Mutations in a minibinder against an MBG domain-containing protein

The binder covered a surface of strands and loops on an MBG domain-containing protein from a Clostridiales bacterium, where acidic side chains accompanied a patch of valine, threonine, asparagine and proline. The binder had 65 residues, forming two helices joined by a loop.

Target sequence: MEITITAGDGEQTYNGNALTNTEVTVTSGELLEGDELVATATGSATNVADTAEGNNPIAAGYKIMHGDTDVTENYVITAEAGTLTINPVEIELTADSATKEYDGTALTKNTYKITKGAFVGEEGLASVTVEGSQTVVGKSANTITGHTLKENTEAENYTIAYKQENWK

Starting binder: DLKFIDEAIDEIIKLLKKYREKQEKYAGSPKYLKALRAIYARKIRRVIRRMIAKMKKKLKKKKKQ

Modelled complex:
């Protein structure tokens, strides 16, 4: 009897916790009546960098049981690993706009907000660089030009985009 | 009409749409996108392999007649 057994897939957004899927199923061929697959998958992924095809292998020692009898030798088994995918957290940083009163002096606001997403746990930004200049009567455009992350924060776990708040 | 072929085509289209969505969403994460390309290529190859296996089964049944 030729069969294929396949470890489960999984997907989650980075949250600091490990993703696993221990499930193994018959995906080609079929078991005879009364036979049961005994198998487990052993992969684990926590960080976005752990994402790779076939990172959830089936443990050695899988078997086919008929009651208490090992009937594995009745099968020709092809084992396929599963895939665990960790998506980056999307973060948007928006520079705060500055509104100038009628006095002719330049004004800037060198602050920002996180307008999409959140850092996991104590992870986050160490610095954000915001630069601004007056561009239209009474208003200035503040632009985020860079950031750094805390030492505990892995850059690959996040997709960071800069947004600008103008003309309001 | 061979229903399993249409189902395979529909599944591949769904995978390509999801891959495109991730390319747009995670444009700032090139290493992640490289890994995703390999993952989605494997997913598509599995769909095609299952479809070919079903075709071979149908040909085998016809030869037994």
């Amino acid at each position: 009897m030729e069969i294929t057994i396949t470890a489960g897939d999984g997907e989650q957004t980075y949250n600091g916790n490990a993703l696993t899927n221990t499930e193994v199923t018959v995906t080609s061929g079929e078991l005879l009546e009364g036979d049961e697959l005994v198998a487990t998958a052993t992969g684990s992924a926590t960080n976005v960098a752990d994402t790779a095809e076939g990172n959830n292998p089936i443990a050695a020692g899988y078997k086919i049981m008929h009651g208490d009898t090992d009937v594995t030798e009745n099968y020709v088994i092809t084992a396929e690993a599963g895939t665990l995918t960790i998506n980056p957290v999307e973060i948007e940083l928006t520079a705060d706009s500055a509104t100038k009163e009628y006095d002719g002096t330049a004004l800037t606001k060198n602050t920002y907000k996180i307008t999409k997403g959140a850092f996991v746990g104590e992870e986050g930004l160490a610095s954000v660089t915001v630069e601004g200049s007056q561009t239209v009567v009474g208003k200035s455009a503040n632009t985020i030009t860079g950031h750094t992350l805390k030492e505990n924060t892995e850059a690959e776990n996040y997709t960071i985009a800069y947004k600008q708040e103008n003309w309001k | 009409d061979l229903k399993f072929i249409d189902e395979a085509i529909d599944e591949i289209i769904k995978l390509l749409k999801k891959y495109r969505e991730k390319q747009e969403k995670y444009a700032g994460s090139p290493k992640y996108l490289k890994a995703l390309r390999a993952i989605y290529a494997r997913k598509i190859r599995r769909v095609i392999r299952r479809m070919i296996a079903k075709m071979k089964k149908k040909l085998k049944k016809k030869k037994k007649q």

Nothing was measured in the laboratory; every structure and outcome was a computed prediction. Each mutant of the binder was made from, and compared with, the best design so far, called the baseline.

(1) Tyr32Arg and Arg49Ala altered the second helix. Tyr32 had lain against target Val48, Thr51, Thr85, Asn87 and Pro88, hydrogen-bonding to Asn87, while Arg49 had paired with target Glu80. The binder ended up with far worse predicted binding. No reliable pose emerged, so the cause remained uncertain, although a charge may have suited the tyrosine's uncharged site poorly.

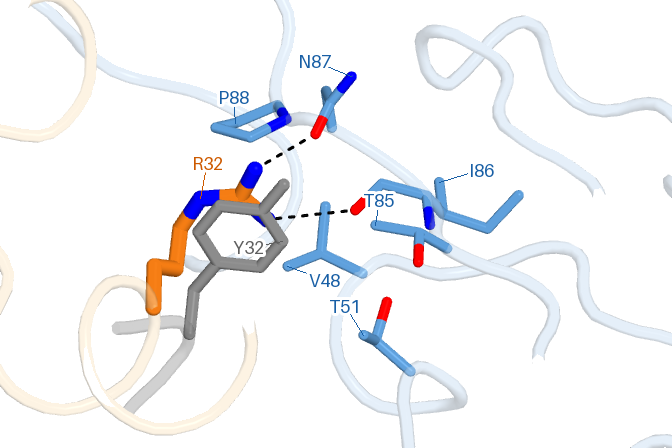
Tyr32Arg beside target Val48, Asn87 and Pro88, with the old side chain gray, the new one orange and target residues blue. The close-ups each come from a single predicted structure, whose polar contacts are dashed; the description keeps to bonds found in a majority of the models.

(2) Lys31Asn and Ile39Met replaced a lysine that grazed target Glu156 and an isoleucine seated on target Ala52, Glu53 and Thr83. Calculations indicated that the pair strongly disfavored complex formation. The binder could not be placed with confidence, leaving no contacts to explain the loss.

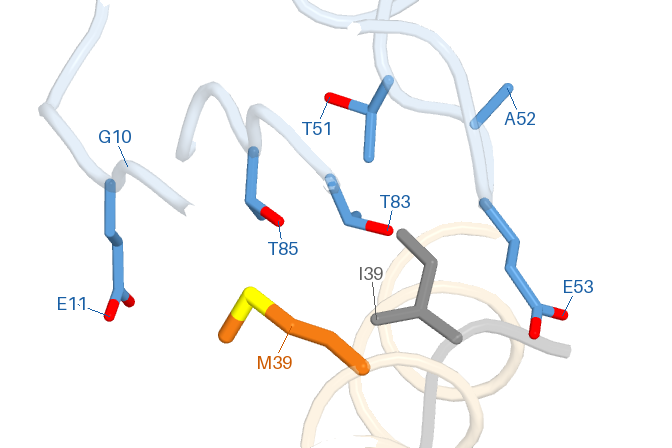
Ile39Met near target Ala52, Glu53 and Thr83.

(3) Lys31Arg and Tyr32Ile changed the lysine near target Glu156 and the ring on the uncharged patch. Predicted association deteriorated. In a shifted pose, Arg31 formed a salt bridge with target Glu156, while Ile32 touched target Thr85, Asn87 and Pro88 but missed Val48 and Thr51. Isoleucine probably could not span the patch as a ring did.

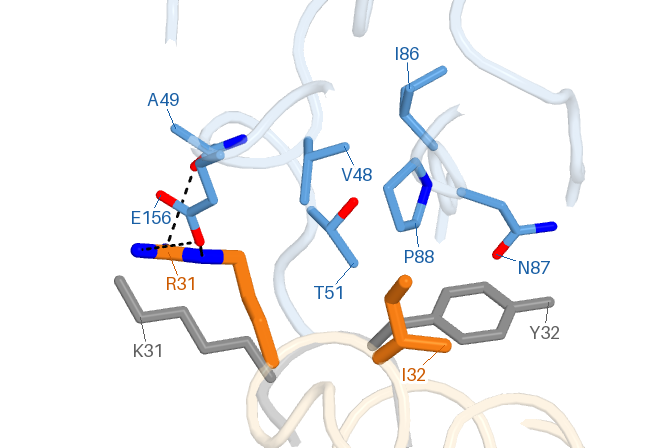
Tyr32Ile and Lys31Arg near target Asn87, Pro88 and Glu156, with the old binder laid onto the new pose.

(4) Ser29Gly removed a loop hydroxyl bonded to target Thr159, and Ile39Val shortened the side chain on target Ala52, Glu53 and Thr83. Modelled in complex, this mutant was a much weaker binder. Gly29 only brushed target Glu156, Val39 retained just target Thr83, and binder Arg46 lost its salt bridge to target Glu80. Reduced packing or a looser loop could have been responsible.

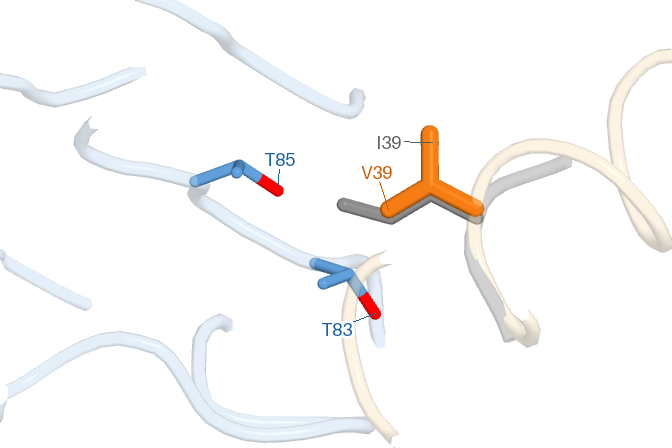
Ile39Val near target Thr83 and Thr85, with the old binder laid onto the new pose.

(5) Lys22Val and Lys25Ile replaced first-helix lysines paired with target Glu11 and Glu90, respectively; Lys22 had also hydrogen-bonded to target Asn87. Predicted binding ended up far worse. Val22 made no lasting contact, and Ile25 rested on target Glu90 without balancing its charge, suggesting that this acidic stretch needed positive partners.

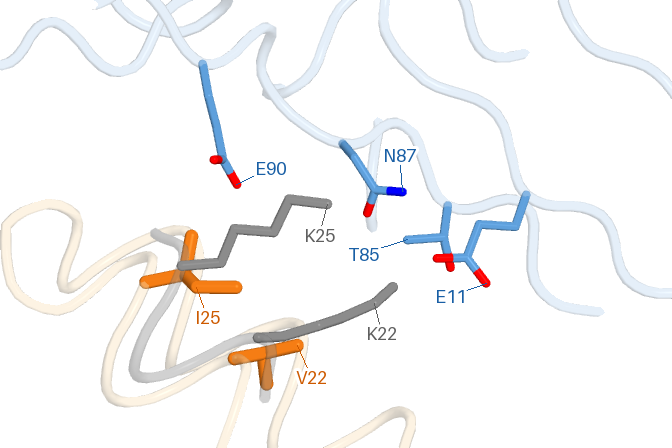
Lys22Val and Lys25Ile near target Glu11, Asn87 and Glu90.

(6) Ala35Lys and Lys63Leu changed a second-helix alanine resting on target Thr51 and a lysine outside the interface. Calculations indicated a roughly neutral effect on complex formation. Lys35 hydrogen-bonded to the backbone of target Ala49 and Thr51, a gain perhaps offset by the lost bond between binder Ser29 and target Thr159.

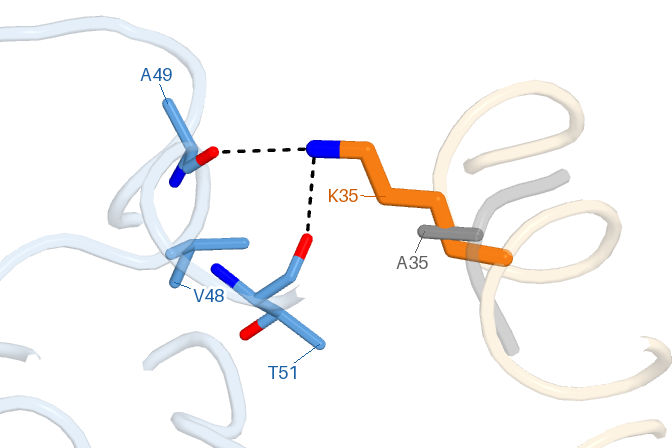
Ala35Lys near target Val48, Ala49 and Thr51.

(7) Tyr26Phe and Ser29Ala removed hydroxyls from a first-helix ring on target Pro88 and from the serine bonded to target Thr159. Predicted association improved, and the mutant became the baseline. Phe26 lay against target Pro88, Glu90 and Thr159, while Ala29 only grazed Thr159. Broader ring packing may have outweighed the lost hydrogen bond, though neither mutation was tested alone.

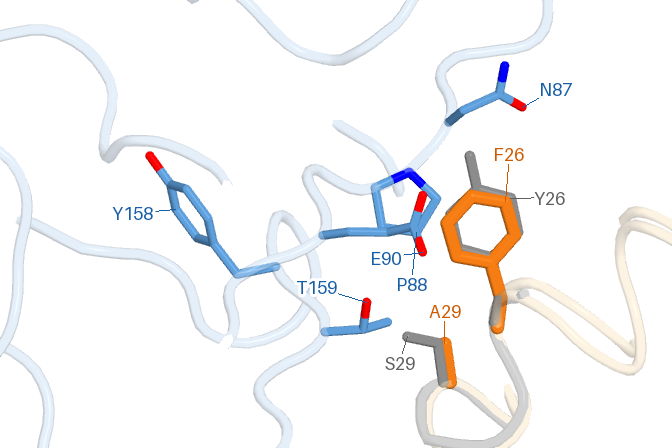
Tyr26Phe and Ser29Ala near target Pro88, Glu90 and Thr159.

(8) Lys22Leu and Phe26Arg replaced the lysine holding target Glu11 and Asn87 and the ring over target Pro88, Glu90 and Thr159. The modelled mutant bound much more weakly. Leu22 scarcely reached the lysine's partners, and Arg26 kept only target Pro88. Lost charge pairing and reduced packing were both plausible causes.

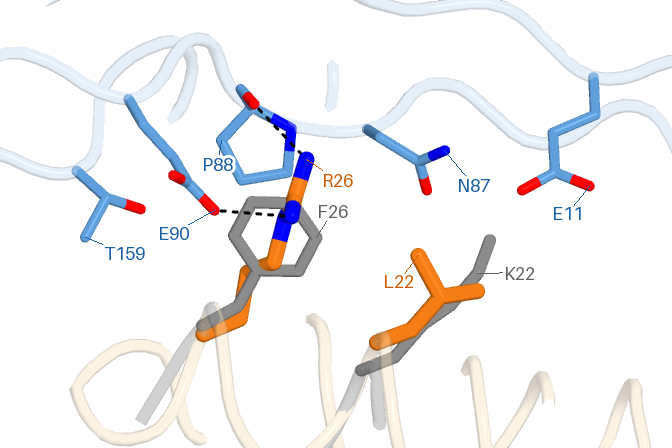
Phe26Arg and Lys22Leu near target Glu11, Asn87 and Pro88.

(9) Lys25Arg changed the partner of target Glu90, and Phe26Tyr returned a hydroxyl to the ring on target Pro88. The binder was predicted to bind about as well as before. Arg25 kept the salt bridge, and Tyr26 touched target Pro88 and Glu90 but not Thr159. Preserving the charge and the ring apparently sufficed.

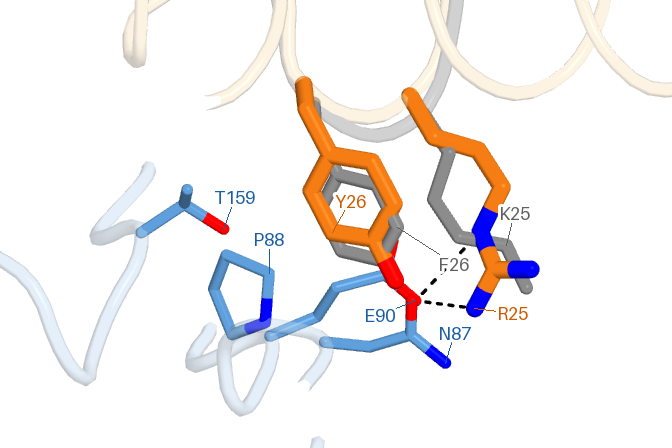
Phe26Tyr and Lys25Arg near target Pro88, Glu90 and Thr159.

(10) Ala29Val and Lys43Glu altered residues in glancing contact with target Thr159 and Asp9, respectively. Calculations showed little effect on complex formation. Val29 met target Glu156, which lost its salt bridge to binder Lys31, and Glu43 sat near the like charge of target Asp9. Both sites were probably peripheral enough to tolerate change.

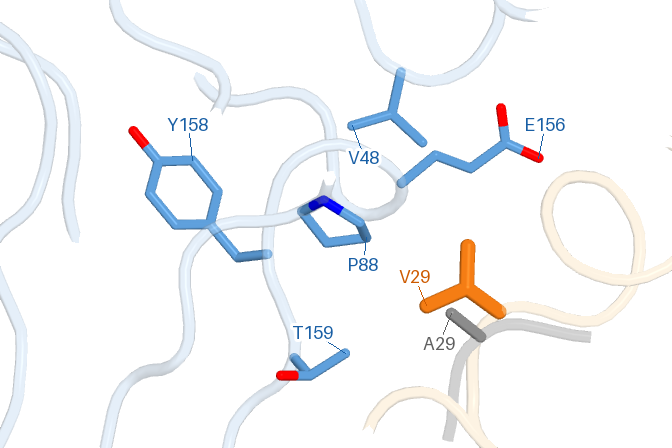
Ala29Val near target Glu156, Tyr158 and Thr159.

(11) Ala29Ser restored the loop serine near target Thr159, and Arg42Lys replaced an arginine that lay on target Glu53 and hydrogen-bonded to target Thr83 and the Ala81 backbone. Predicted association held. Ser29 regained its bond to target Thr159, and Lys42 formed a salt bridge with target Glu53, possibly making up for the arginine's hydrogen bonds.

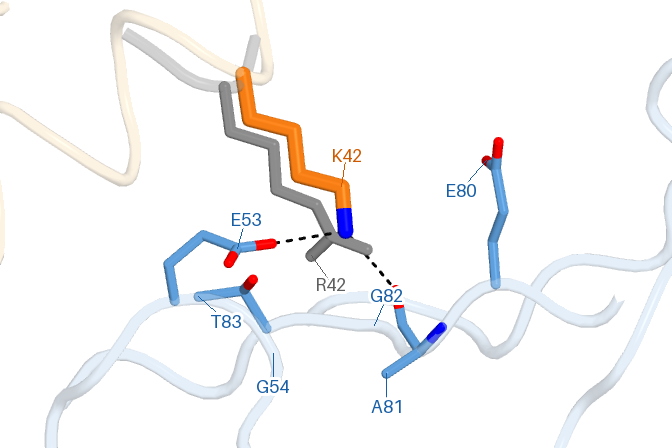
Arg42Lys near target Glu53, Ala81 and Thr83.

(12) Tyr32Gln and Lys43Leu replaced the ring on target Val48, Asn87 and Pro88 and the lysine skimming target Asp9. Modelled in complex, this mutant was a weaker binder. Gln32 left target Asn87 and Pro88 to hydrogen-bond with the backbone of target Ala49 and Thr51, while Leu43 remained marginal. The new polar bonds apparently did not replace the ring's packing.

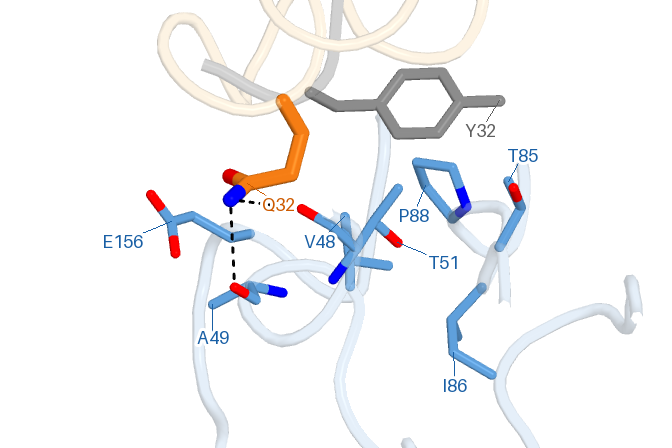
Tyr32Gln near target Val48, Ala49, Thr51 and Pro88.

(13) Lys25Arg and Ala38Pro changed the lysine paired with target Glu90 and a second-helix alanine that just reached target Glu53. Predicted binding ended up better, and both mutations joined the baseline. Arg25 kept the salt bridge, and Pro38 settled against target Glu53. That packing may have helped despite proline's tendency to disturb helices, but no mutant isolated it.

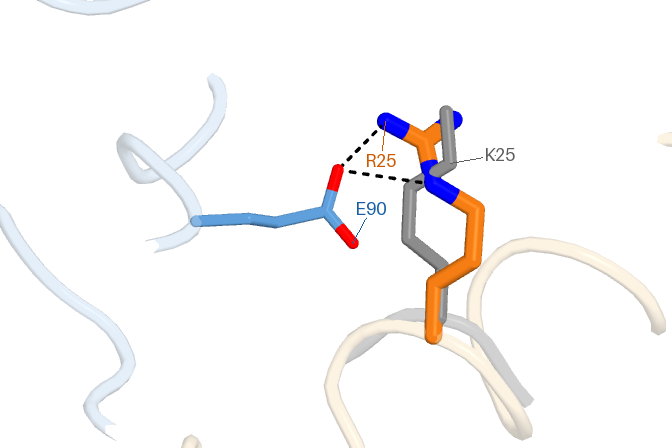
Lys25Arg beside target Glu90.

(14) Arg42Lys and Arg49Lys replaced one arginine contacting target Glu53 and Ala81 and another paired with target Glu80. Calculations indicated that the pair was about neutral toward complex formation. Lys49 made no stable contact, but Lys42 formed salt bridges with target Glu53 and Glu80, probably compensating.

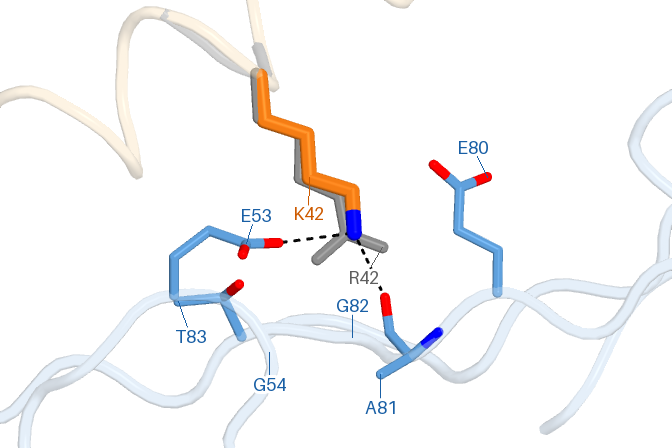
Arg42Lys near target Glu53, Glu80 and Ala81.

(15) Pro38Phe and Ile39Met altered the proline on target Glu53 and the isoleucine on target Ala52, Glu53 and Thr83. Predicted association deteriorated sharply. Phe38 hardly met target Glu53, and Met39 traded target Ala52 for Thr85. Together with mutants 2 and 4, this suggested a preference for isoleucine's shape, although the bulky phenylalanine may also have contributed.

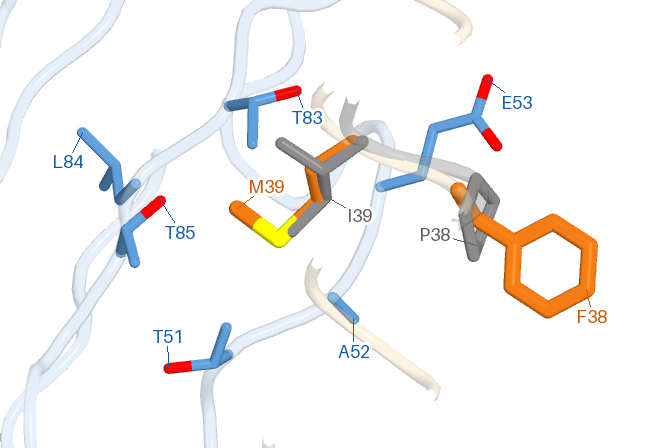
Ile39Met and Pro38Phe near target Ala52, Glu53, Thr83 and Thr85.

(16) Lys18Arg changed a first-helix partner of target Glu11, and Tyr32Phe removed the hydroxyl from the residue hydrogen-bonded to target Asn87. The modelled mutant seemed no different as a binder. Arg18 kept the salt bridge, and Phe32 covered target Val48, Thr51, Thr85, Asn87 and Pro88 without the hydrogen bond, implying that the ring mattered more than its hydroxyl.

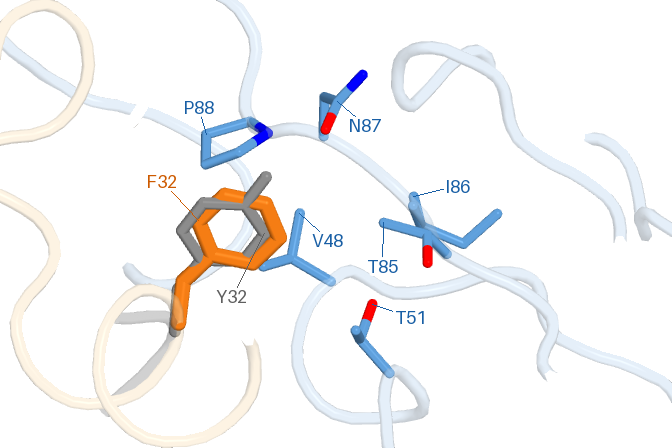
Tyr32Phe near target Val48, Thr51, Asn87 and Pro88.

(17) Phe26Leu and Lys31Val replaced the ring on target Pro88 and Glu90 and the lysine paired with target Glu156. The binder ended up with far worse predicted binding. Leu26 kept the same neighbors, and Val31 touched target Glu156 without a salt bridge. The missing charge, or a poorer fit of leucine against proline, could have explained the decline.

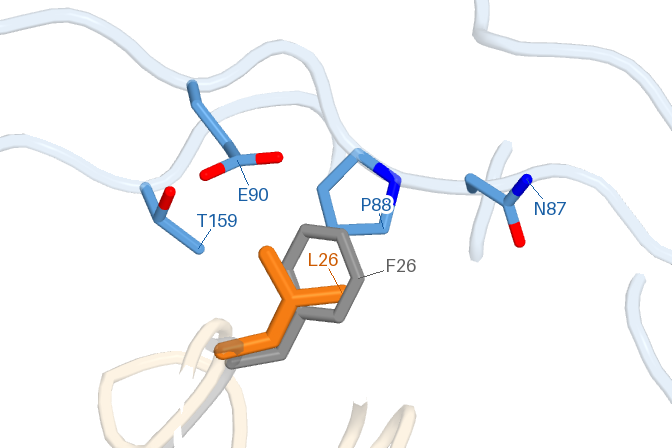
Phe26Leu near target Pro88 and Glu90.

(18) Tyr32Asn and Lys43Arg changed the ring on target Val48, Asn87 and Pro88 and the lysine near target Asp9. Calculations indicated that they strongly disfavored complex formation. Asn32 retained only target Val48, Arg43 paired with target Glu11, and binder Arg46 lost its salt bridge to target Glu80. Asparagine was probably too small and polar to cover the patch.

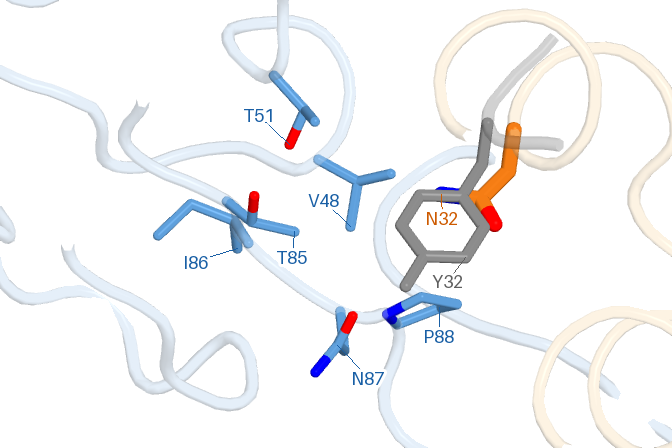
Tyr32Asn near target Val48, Asn87 and Pro88.

The best design was mutant 13, which carried Lys25Arg, Tyr26Phe, Ser29Ala and Ala38Pro and was predicted to bind better than the starting binder.

Final binder: DLKFIDEAIDEIIKLLKKYREKQERFAGAPKYLKALRPIYARKIRRVIRRMIAKMKKKLKKKKKQ

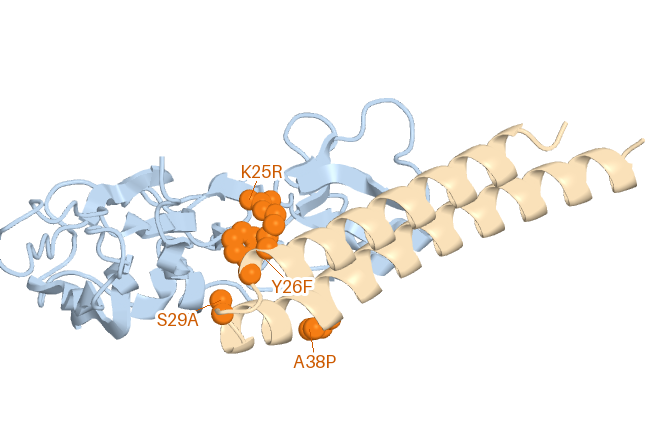
The final complex, with the target pale blue, the binder pale orange and side chains that differ from the start as orange spheres.

Because mutations came in pairs, preferences at single positions remained inferences. The predictions favored tyrosine or phenylalanine at binder position 32, across target Val48, Asn87 and Pro88, and at position 26, against target Pro88 and Glu90. They also favored isoleucine at position 39, on target Ala52, Glu53 and Thr83, with proline a possible asset at position 38.

Around these residues, the predictions favored positive side chains facing acidic ones: binder positions 18 and 22 at target Glu11, 25 at target Glu90, 31 at target Glu156, and 42, 45, 46 and 49 along target Glu53, Asp9 and Glu80. Exchanges between lysine and arginine were often tolerated, and positions 35 and 43 accepted quite different side chains. The changes to avoid, as modelled, were removing either aromatic ring, replacing Ile39 with valine or methionine, and exchanging the charges at binder positions 22, 25 and 31 for aliphatic side chains.